The target is a SnoaL-like polyketide cyclase from Actinomycetes: MDLIALQRRVHQSWTDQRWHEWLHSCADDYRFQLTPTVHLGVEHTLTWSRAWFEAFPDYREQVRAVYSSDDAVAYELIGTGSSEADLTFLGQTLARHSPGAHFELHYAKVLVFNSDRKVTDDRQYLDPASLRDQLT

The starting binder is a nanobody, numbered sequentially along its chain: QVQLQESGGGLVQAGGSLRLSCAASGTVSSILWMGWYRQAPGKERELVAGITFNGLIDYADSVKSRFTISRDNAKNTVYLQMNSLKPEDTAVYYCAAIILGRVNNHYWGQGTQVTVSS

Backbone model:
């Protein structure tokens, strides 16, 4: 299976909330770069994922473009959702519930795979002001 | 180092209900996900339902409105409430766990038979 097919499986399992499949796509040393300074292992990424889908239960992503190398896949995303609750992570409210608000995020991710074809690095490149400004 | 013990299987008439339990022991703090798979004779083992340590749930489409998974963290136990059972739900049901540090492995219970008669 080529890396683009692997990226599609990782992306779809998370988006469809098929958690056992998503977990099996991760390496034991999986790291998620939520921001340049916030890096999460698999356990905290599950905590983040729950916070995200509680805040935005209708969240969906569309892949716009995919680029691959020998061990990595970069892809561009459009994510859409509606605010249904506060986004709270590790005791911090990152976005307040904004009733009736909808958002559209444009961002990129990079997945790096090891020799067992599991994700070791999951890097997110998103402007946090984009989400914040749409939910005011 | 996780051991899984299922209980609650048996014979039930179509339309009936059963509740499966799976108790975990050993290094239970490392459990990221617990759930059930099932396997009918001549078929592949398939996911039924699962729940993460923090309450994220996945269901197979065929059971989504009829089965409910839940957990009791104090007892390290997950439950599968199976309602409106159909003959096609007949299978051996296996408890499974995925643990931190070994996310590509399932730890399996011994399995419990569920038989749904007409």
């Amino acid at each position: 299976m080529d890396l683009i097919a692997l990226q599609r499986r990782v992306h779809q399992s998370w988006t469809d909330q098929r958690w056992h499949e998503w977990l099996h796509s991760c390496a034991d040393d999986y790291r998620f770069q939520l921001t340049p300074t916030v890096h999460l292992g698999v356990e905290h990424t599950l905590t983040w994922s729950r916070a995200w889908f509680e805040a935005f239960p209708d969240y969906r992503e569309q892949v716009r473009a995919v680029y691959s190398s020998d061990d990595a896949v970069a892809y561009e995303l459009i994510g859409t959702g509606s605010s249904e609750a506060d986004l709270t992570f590790l005791g911090q409210t990152l976005a307040r519930h904004s009733p009736g608000a909808h958002f559209e995020l444009h961002y990129a991710k990079v997945l790096v795979f090891n020799s067992d074809r599991k994700v070791t690095d999951d890097r997110q490149y998103l402007d946090p002001a984009s989400l914040r400004d749409q939910l005011t | 180092q996780v051991q899984l013990q299922e209980s609650g299987g048996g014979l039930v008439q179509a339309g009936g209900s059963l509740r499966l339990s799976c108790a975990a022991s050993g290094t239970v703090s490392s459990i990221l996900w617990m759930g059930w798979y099932r396997q009918a004779p001549g078929k592949e083992r398939e996911l039924v339902a699962g729940i993460t340590f923090n309450g994220l749930i996945d269901y197979a489409d065929s059971v989504k409105s009829r089965f409910t998974i839940s957990r009791d963290n104090a007892k390290n136990t997950v439950y599968l409430q199976m309602n409106s059972l159909k003959p096609e739900d007949t299978a051996v049901y296996y408890c499974a766990a995925i643990i931190l540090g070994r996310v590509n492995n399932h730890y399996w219970g011994q399995g419990t038979q569920v038989t749904v008669s007409s």

The site is mostly helical. Target residues W19, H20, L23 and L46 form its center, with E43 and R50 to one side and H24, C26, D28 and K118 to the other. All structures and binding effects here are computed, not observed. Each mutant is built from and compared with the reference, the best design so far.

We begin with N to I at position 104 in CDR3, where asparagine hydrogen bonds to the target's K118 and C26 backbone. Incorporating this change is predicted to reduce affinity. The pose shifts, I104 meets target L90, and contacts with R18 and H20 are lost. Isoleucine's side chain cannot hydrogen bond, which probably loosens the loop.

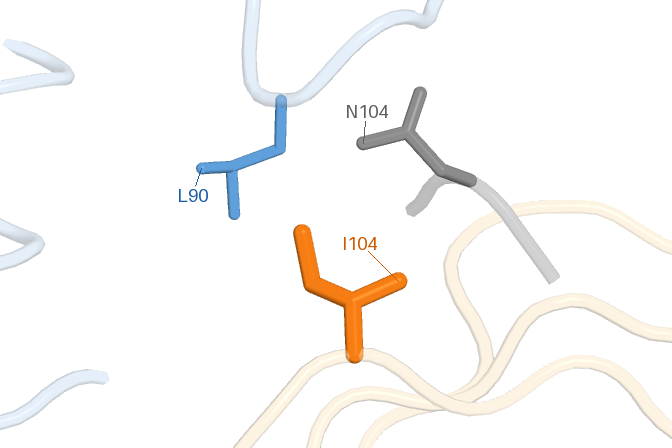
N to I at position 104 near target L90, with the old side chain gray, the new one orange and target residues blue. The close-ups each come from a single predicted structure, whose polar contacts are dashed; the discussion ignores those that don't recur across predictions.

Next come F to Y at position 53 and H to Q at position 106. F53 rests against target E43 and L46, while H106 packs and hydrogen bonds with H24. The binder bearing both falls far short of the reference in the prediction. Y53 adds hydrogen bonds to target T47 and the E43 backbone, but Q106 keeps only its hydrogen bond, and binder N104 loses its bond to C26. The CDR3 losses may outweigh the additions, though the two changes cannot be separated.

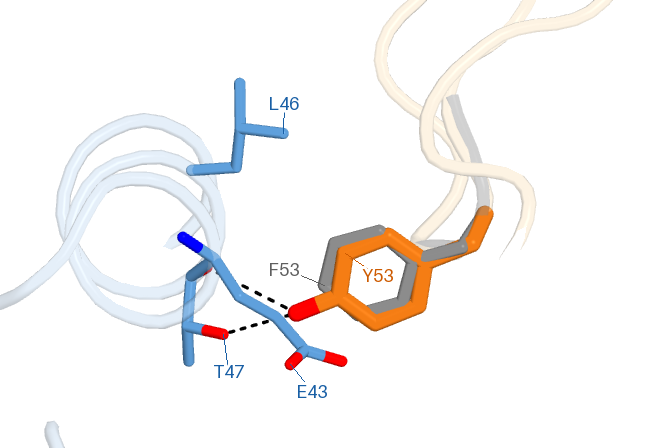
F to Y at position 53, with target E43, L46 and T47.

Another mutant pairs D to Y at position 58 with R to H at position 102. D58 hydrogen bonds to the target's H20 side chain and W19 and H20 backbone; R102's backbone bonds to D28. Computed for this pair: much weaker binding. No reliable pose emerges. Losing the carboxylate is a plausible cause, but either change could contribute.

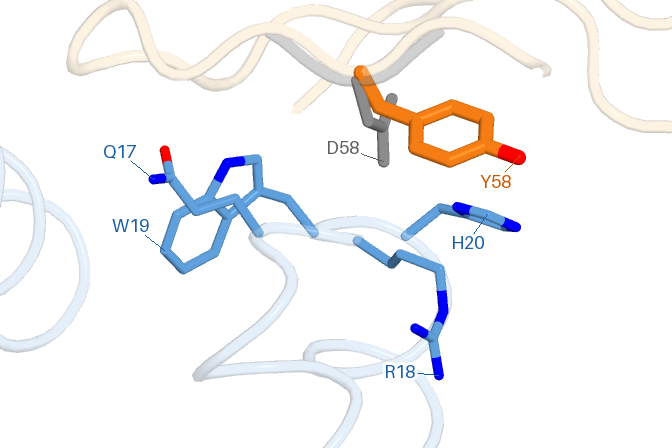
D to Y at position 58, with target R18, W19 and H20.

Now take G to Y at position 101, where glycine only grazes target D28. According to the prediction, this mutant binds far worse than the reference. It docks differently, and Y101 finds no lasting partner. Glycine may permit a CDR3 shape that tyrosine cannot adopt.

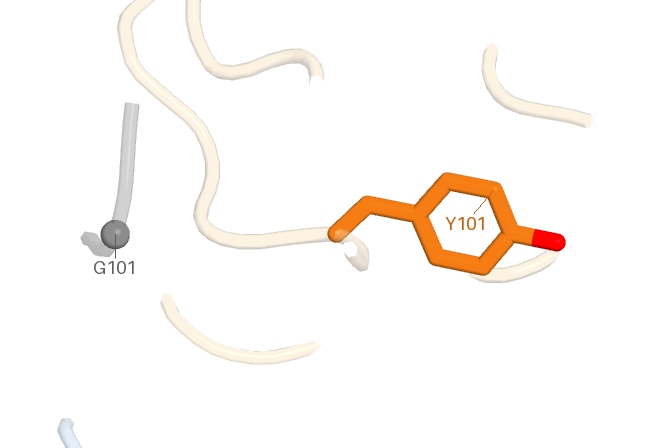
G to Y at position 101, with no target residue close enough to draw.

In CDR2 we try N to Y at position 54 with G to Y at position 55. N54 hydrogen bonds to the target's L46 backbone and, through its own backbone, to R50, which G55 brushes. The modelled affinity comes out behind the reference. The binder relocates, placing Y54 against target T35, W48, L94 and P128. Two large rings may not fit the original turn.

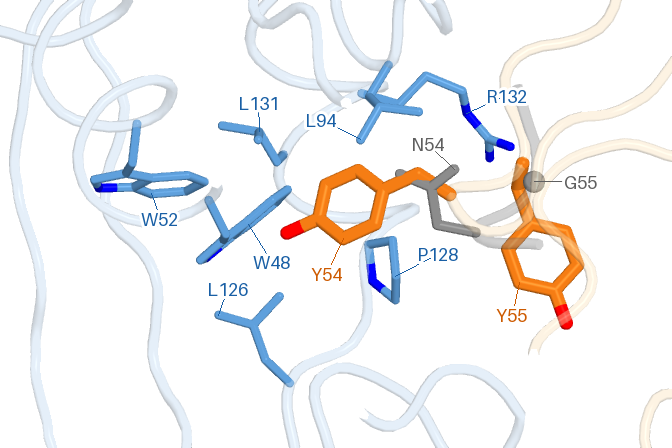
N to Y at position 54 and G to Y at position 55, with target W48, L94, P128 and R132.

Nearby is T to M at position 52, where threonine nestles against target W19 and L46. Following this change, the binder is expected to bind much more weakly. Its placement becomes uncertain, perhaps because methionine is too long for the space.

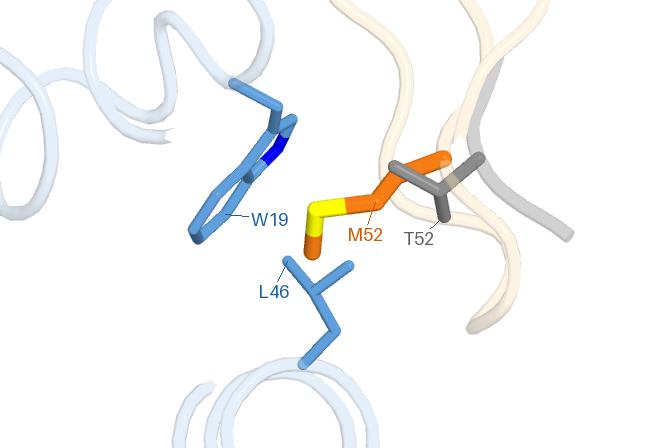
T to M at position 52, with target W19 and L46.

D to L at position 58 revisits the aspartate that bonds to target W19 and H20. Incorporating leucine is predicted to reduce affinity sharply, and no dependable pose remains. Leucine is roughly aspartate's shape but cannot accept hydrogen bonds, so polarity seems essential here.

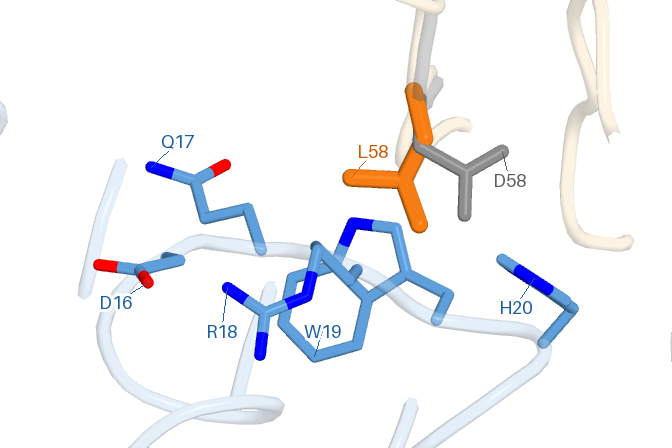
D to L at position 58, with target R18, W19 and H20.

Consider V to I at position 28 with I to L at position 98. Binder V28 has no consistent target contact, whereas I98 lies on H20 and L23. The binder bearing these changes is computed to underperform the reference. In a different pose, L98 meets target L90 and Q92, and I28 remains unengaged. Isoleucine's branching may matter at 98, although neither change is tested alone.

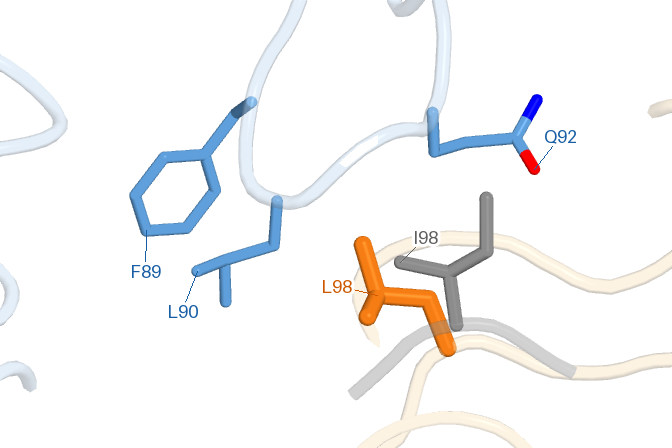
I to L at position 98, with target F89, L90 and Q92.

In CDR1, L to F at position 32 replaces a leucine that leans on target E43. Computed for this change: far weaker binding. The binder docks differently, with F32 among target F89, L90, Q92 and L94. The ring may be too bulky for the original site, and a greasy patch elsewhere does not appear to compensate.

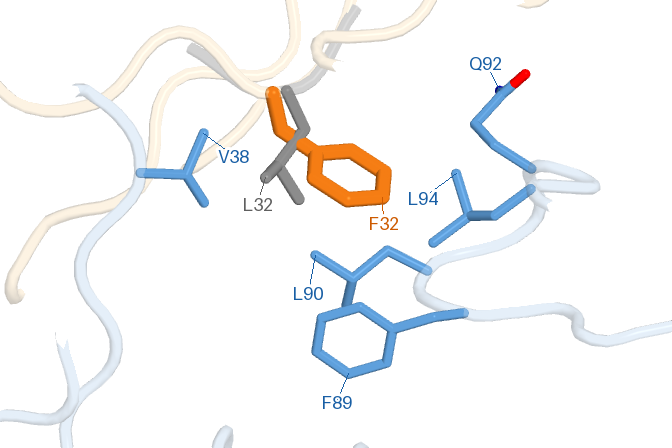
L to F at position 32, with target F89, L90, Q92 and L94.

G to S at position 101 returns to the glycine beside target D28. According to the prediction, this mutant binds much worse than the reference. It has no trustworthy pose. Since small serine and large tyrosine both fare badly, glycine's backbone freedom is probably what counts.

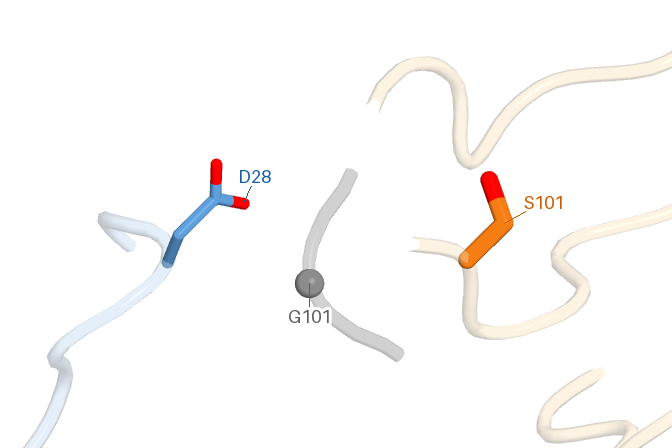
G to S at position 101, with target D28.

With L to D at position 56, we alter a leucine lying against target W19, L46 and R50. The predicted affinity comes out far behind the reference. No convincing pose is found. Although R50 offers an opposite charge, burying aspartate beside W19 and L46 is probably too costly.

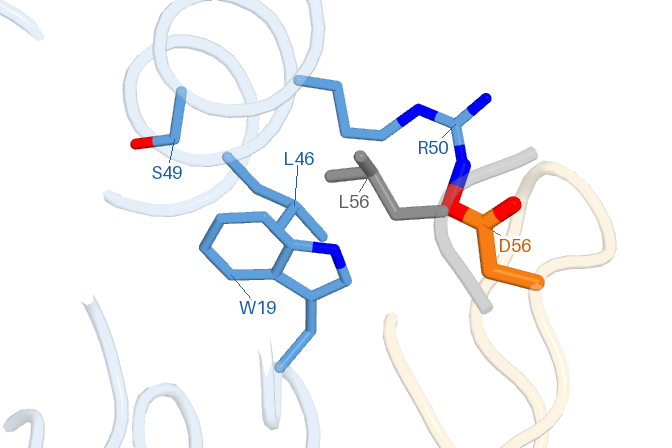
L to D at position 56, with target W19, L46 and R50.

Next is V to R at position 103. Valine touches target C26, and its backbone hydrogen bonds to D28. Following this change, the binder is predicted to bind more strongly, and it becomes the reference. R103 only skims target D28 and D116, but its positive charge may suit these acids. Binder N104 stops packing on K118, while L32 gains packing on L23 and V42, and N54 on L46, suggesting a closer overall fit.

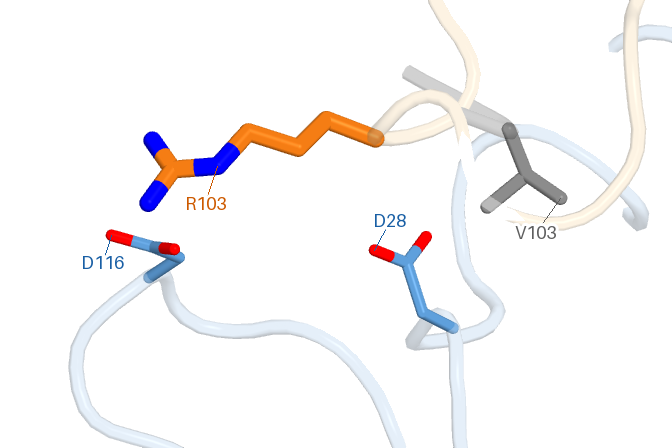
V to R at position 103, with target D28 and D116.

We then combine N to D at position 54 with G to R at position 101. N54 packs and hydrogen bonds at target L46, and G101 sits at the edge of D28. Incorporating both is expected to reduce affinity greatly. The pose is unresolved. Aspartate cannot donate asparagine's hydrogen bond, and the earlier mutants suggest that losing the glycine could suffice by itself.

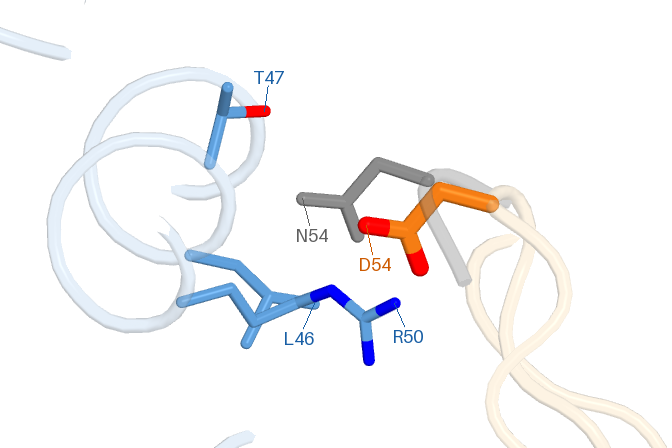
N to D at position 54, with target L46, T47 and R50.

Now come I to M at position 57 and L to R at position 100. I57 lightly contacts target Q17 and W19, as L100 does V42 and E43. The binder bearing this pair outperforms the reference in the prediction, so both changes are carried forward. M57 stays peripheral, while R100 packs against E43 and forms a salt bridge with it. That charge pairing is the likelier reason, though no mutant isolates it.

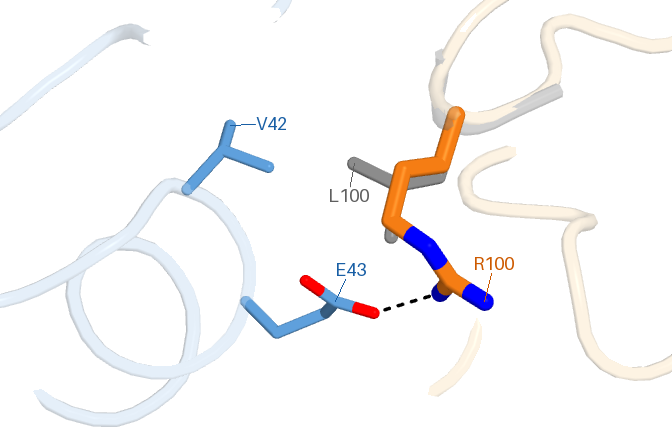
L to R at position 100, with target V42 and E43.

D to E at position 58 lengthens the acid that bonds to target W19 and H20. Computed for this change: tighter binding, making it the new reference. E58 preserves the hydrogen bonds and adds packing on H20. Binder R103 gains backbone bonds to D28 and K118, and N104 bonds to the L23 backbone. Unlike leucine or tyrosine, glutamate retains the carboxylate, and its extra reach may let CDR3 settle better.

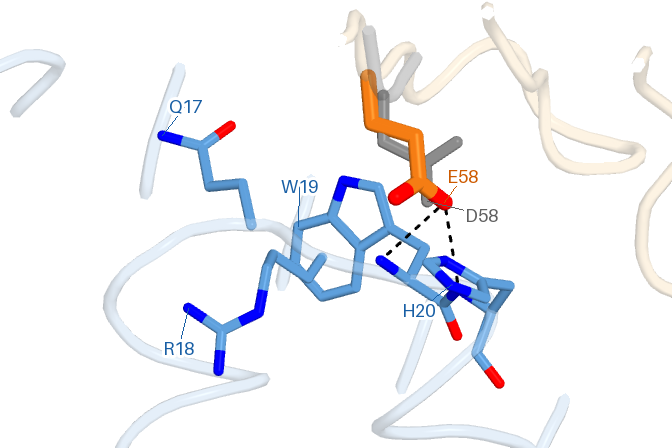
D to E at position 58, with target R18, W19 and H20.

Take W to N at position 33 with N to Q at position 105. W33 covers target H20 and L23, while N105 is marginally in touch with H24 and K118. According to the prediction, this mutant binds worse than the reference, so it is set aside. N33 reaches only L23, and Q105 stays peripheral. Binder Y37 picks up H20, but H106 loses its packing there, as N104 does on L23. The missing ring probably leaves a gap, though Q105 may contribute.

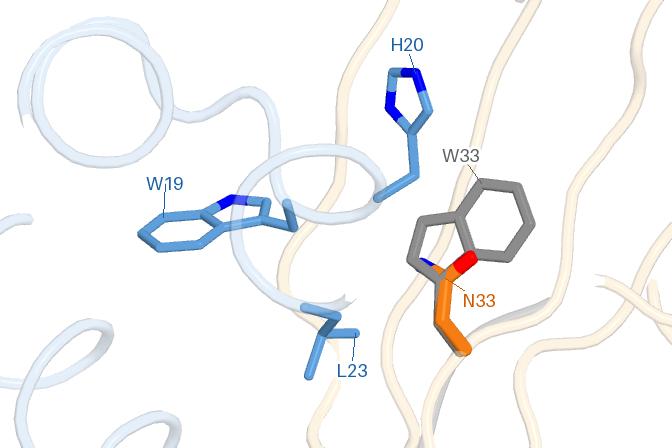
W to N at position 33, with target W19, H20 and L23.

The best design carries M57, E58, R100 and R103. It is predicted to bind far better than the start, with a confidently modelled interface in which R103 also forms a salt bridge to target D116.

Its sequence is: QVQLQESGGGLVQAGGSLRLSCAASGTVSSILWMGWYRQAPGKERELVAGITFNGLMEYADSVKSRFTISRDNAKNTVYLQMNSLKPEDTAVYYCAAIIRGRRNNHYWGQGTQVTVSS

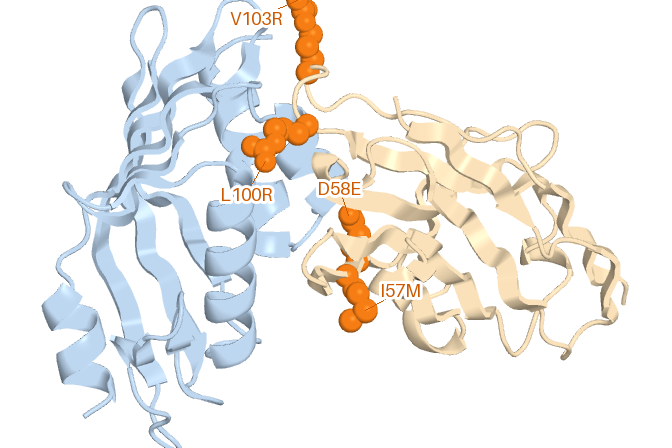
The final complex, with the target pale blue, the binder pale orange and the changed side chains as orange spheres.

For this target, the predictions favor a snug, largely nonpolar center: binder L32, W33 and I98 around the target's L23, and T52, F53 and L56 around its L46. Position 58 needs a carboxylate, preferably glutamate, facing W19 and H20. Asparagines at 54 and 104 suit the target's exposed backbone, and arginines at 100 and 103 complement its E43 and D116. The predictions argue against replacing G101, adding bulk at 32 or 52, putting an acid at 56, or trading the hydrogen bonds at 58 and 104 for hydrophobic side chains.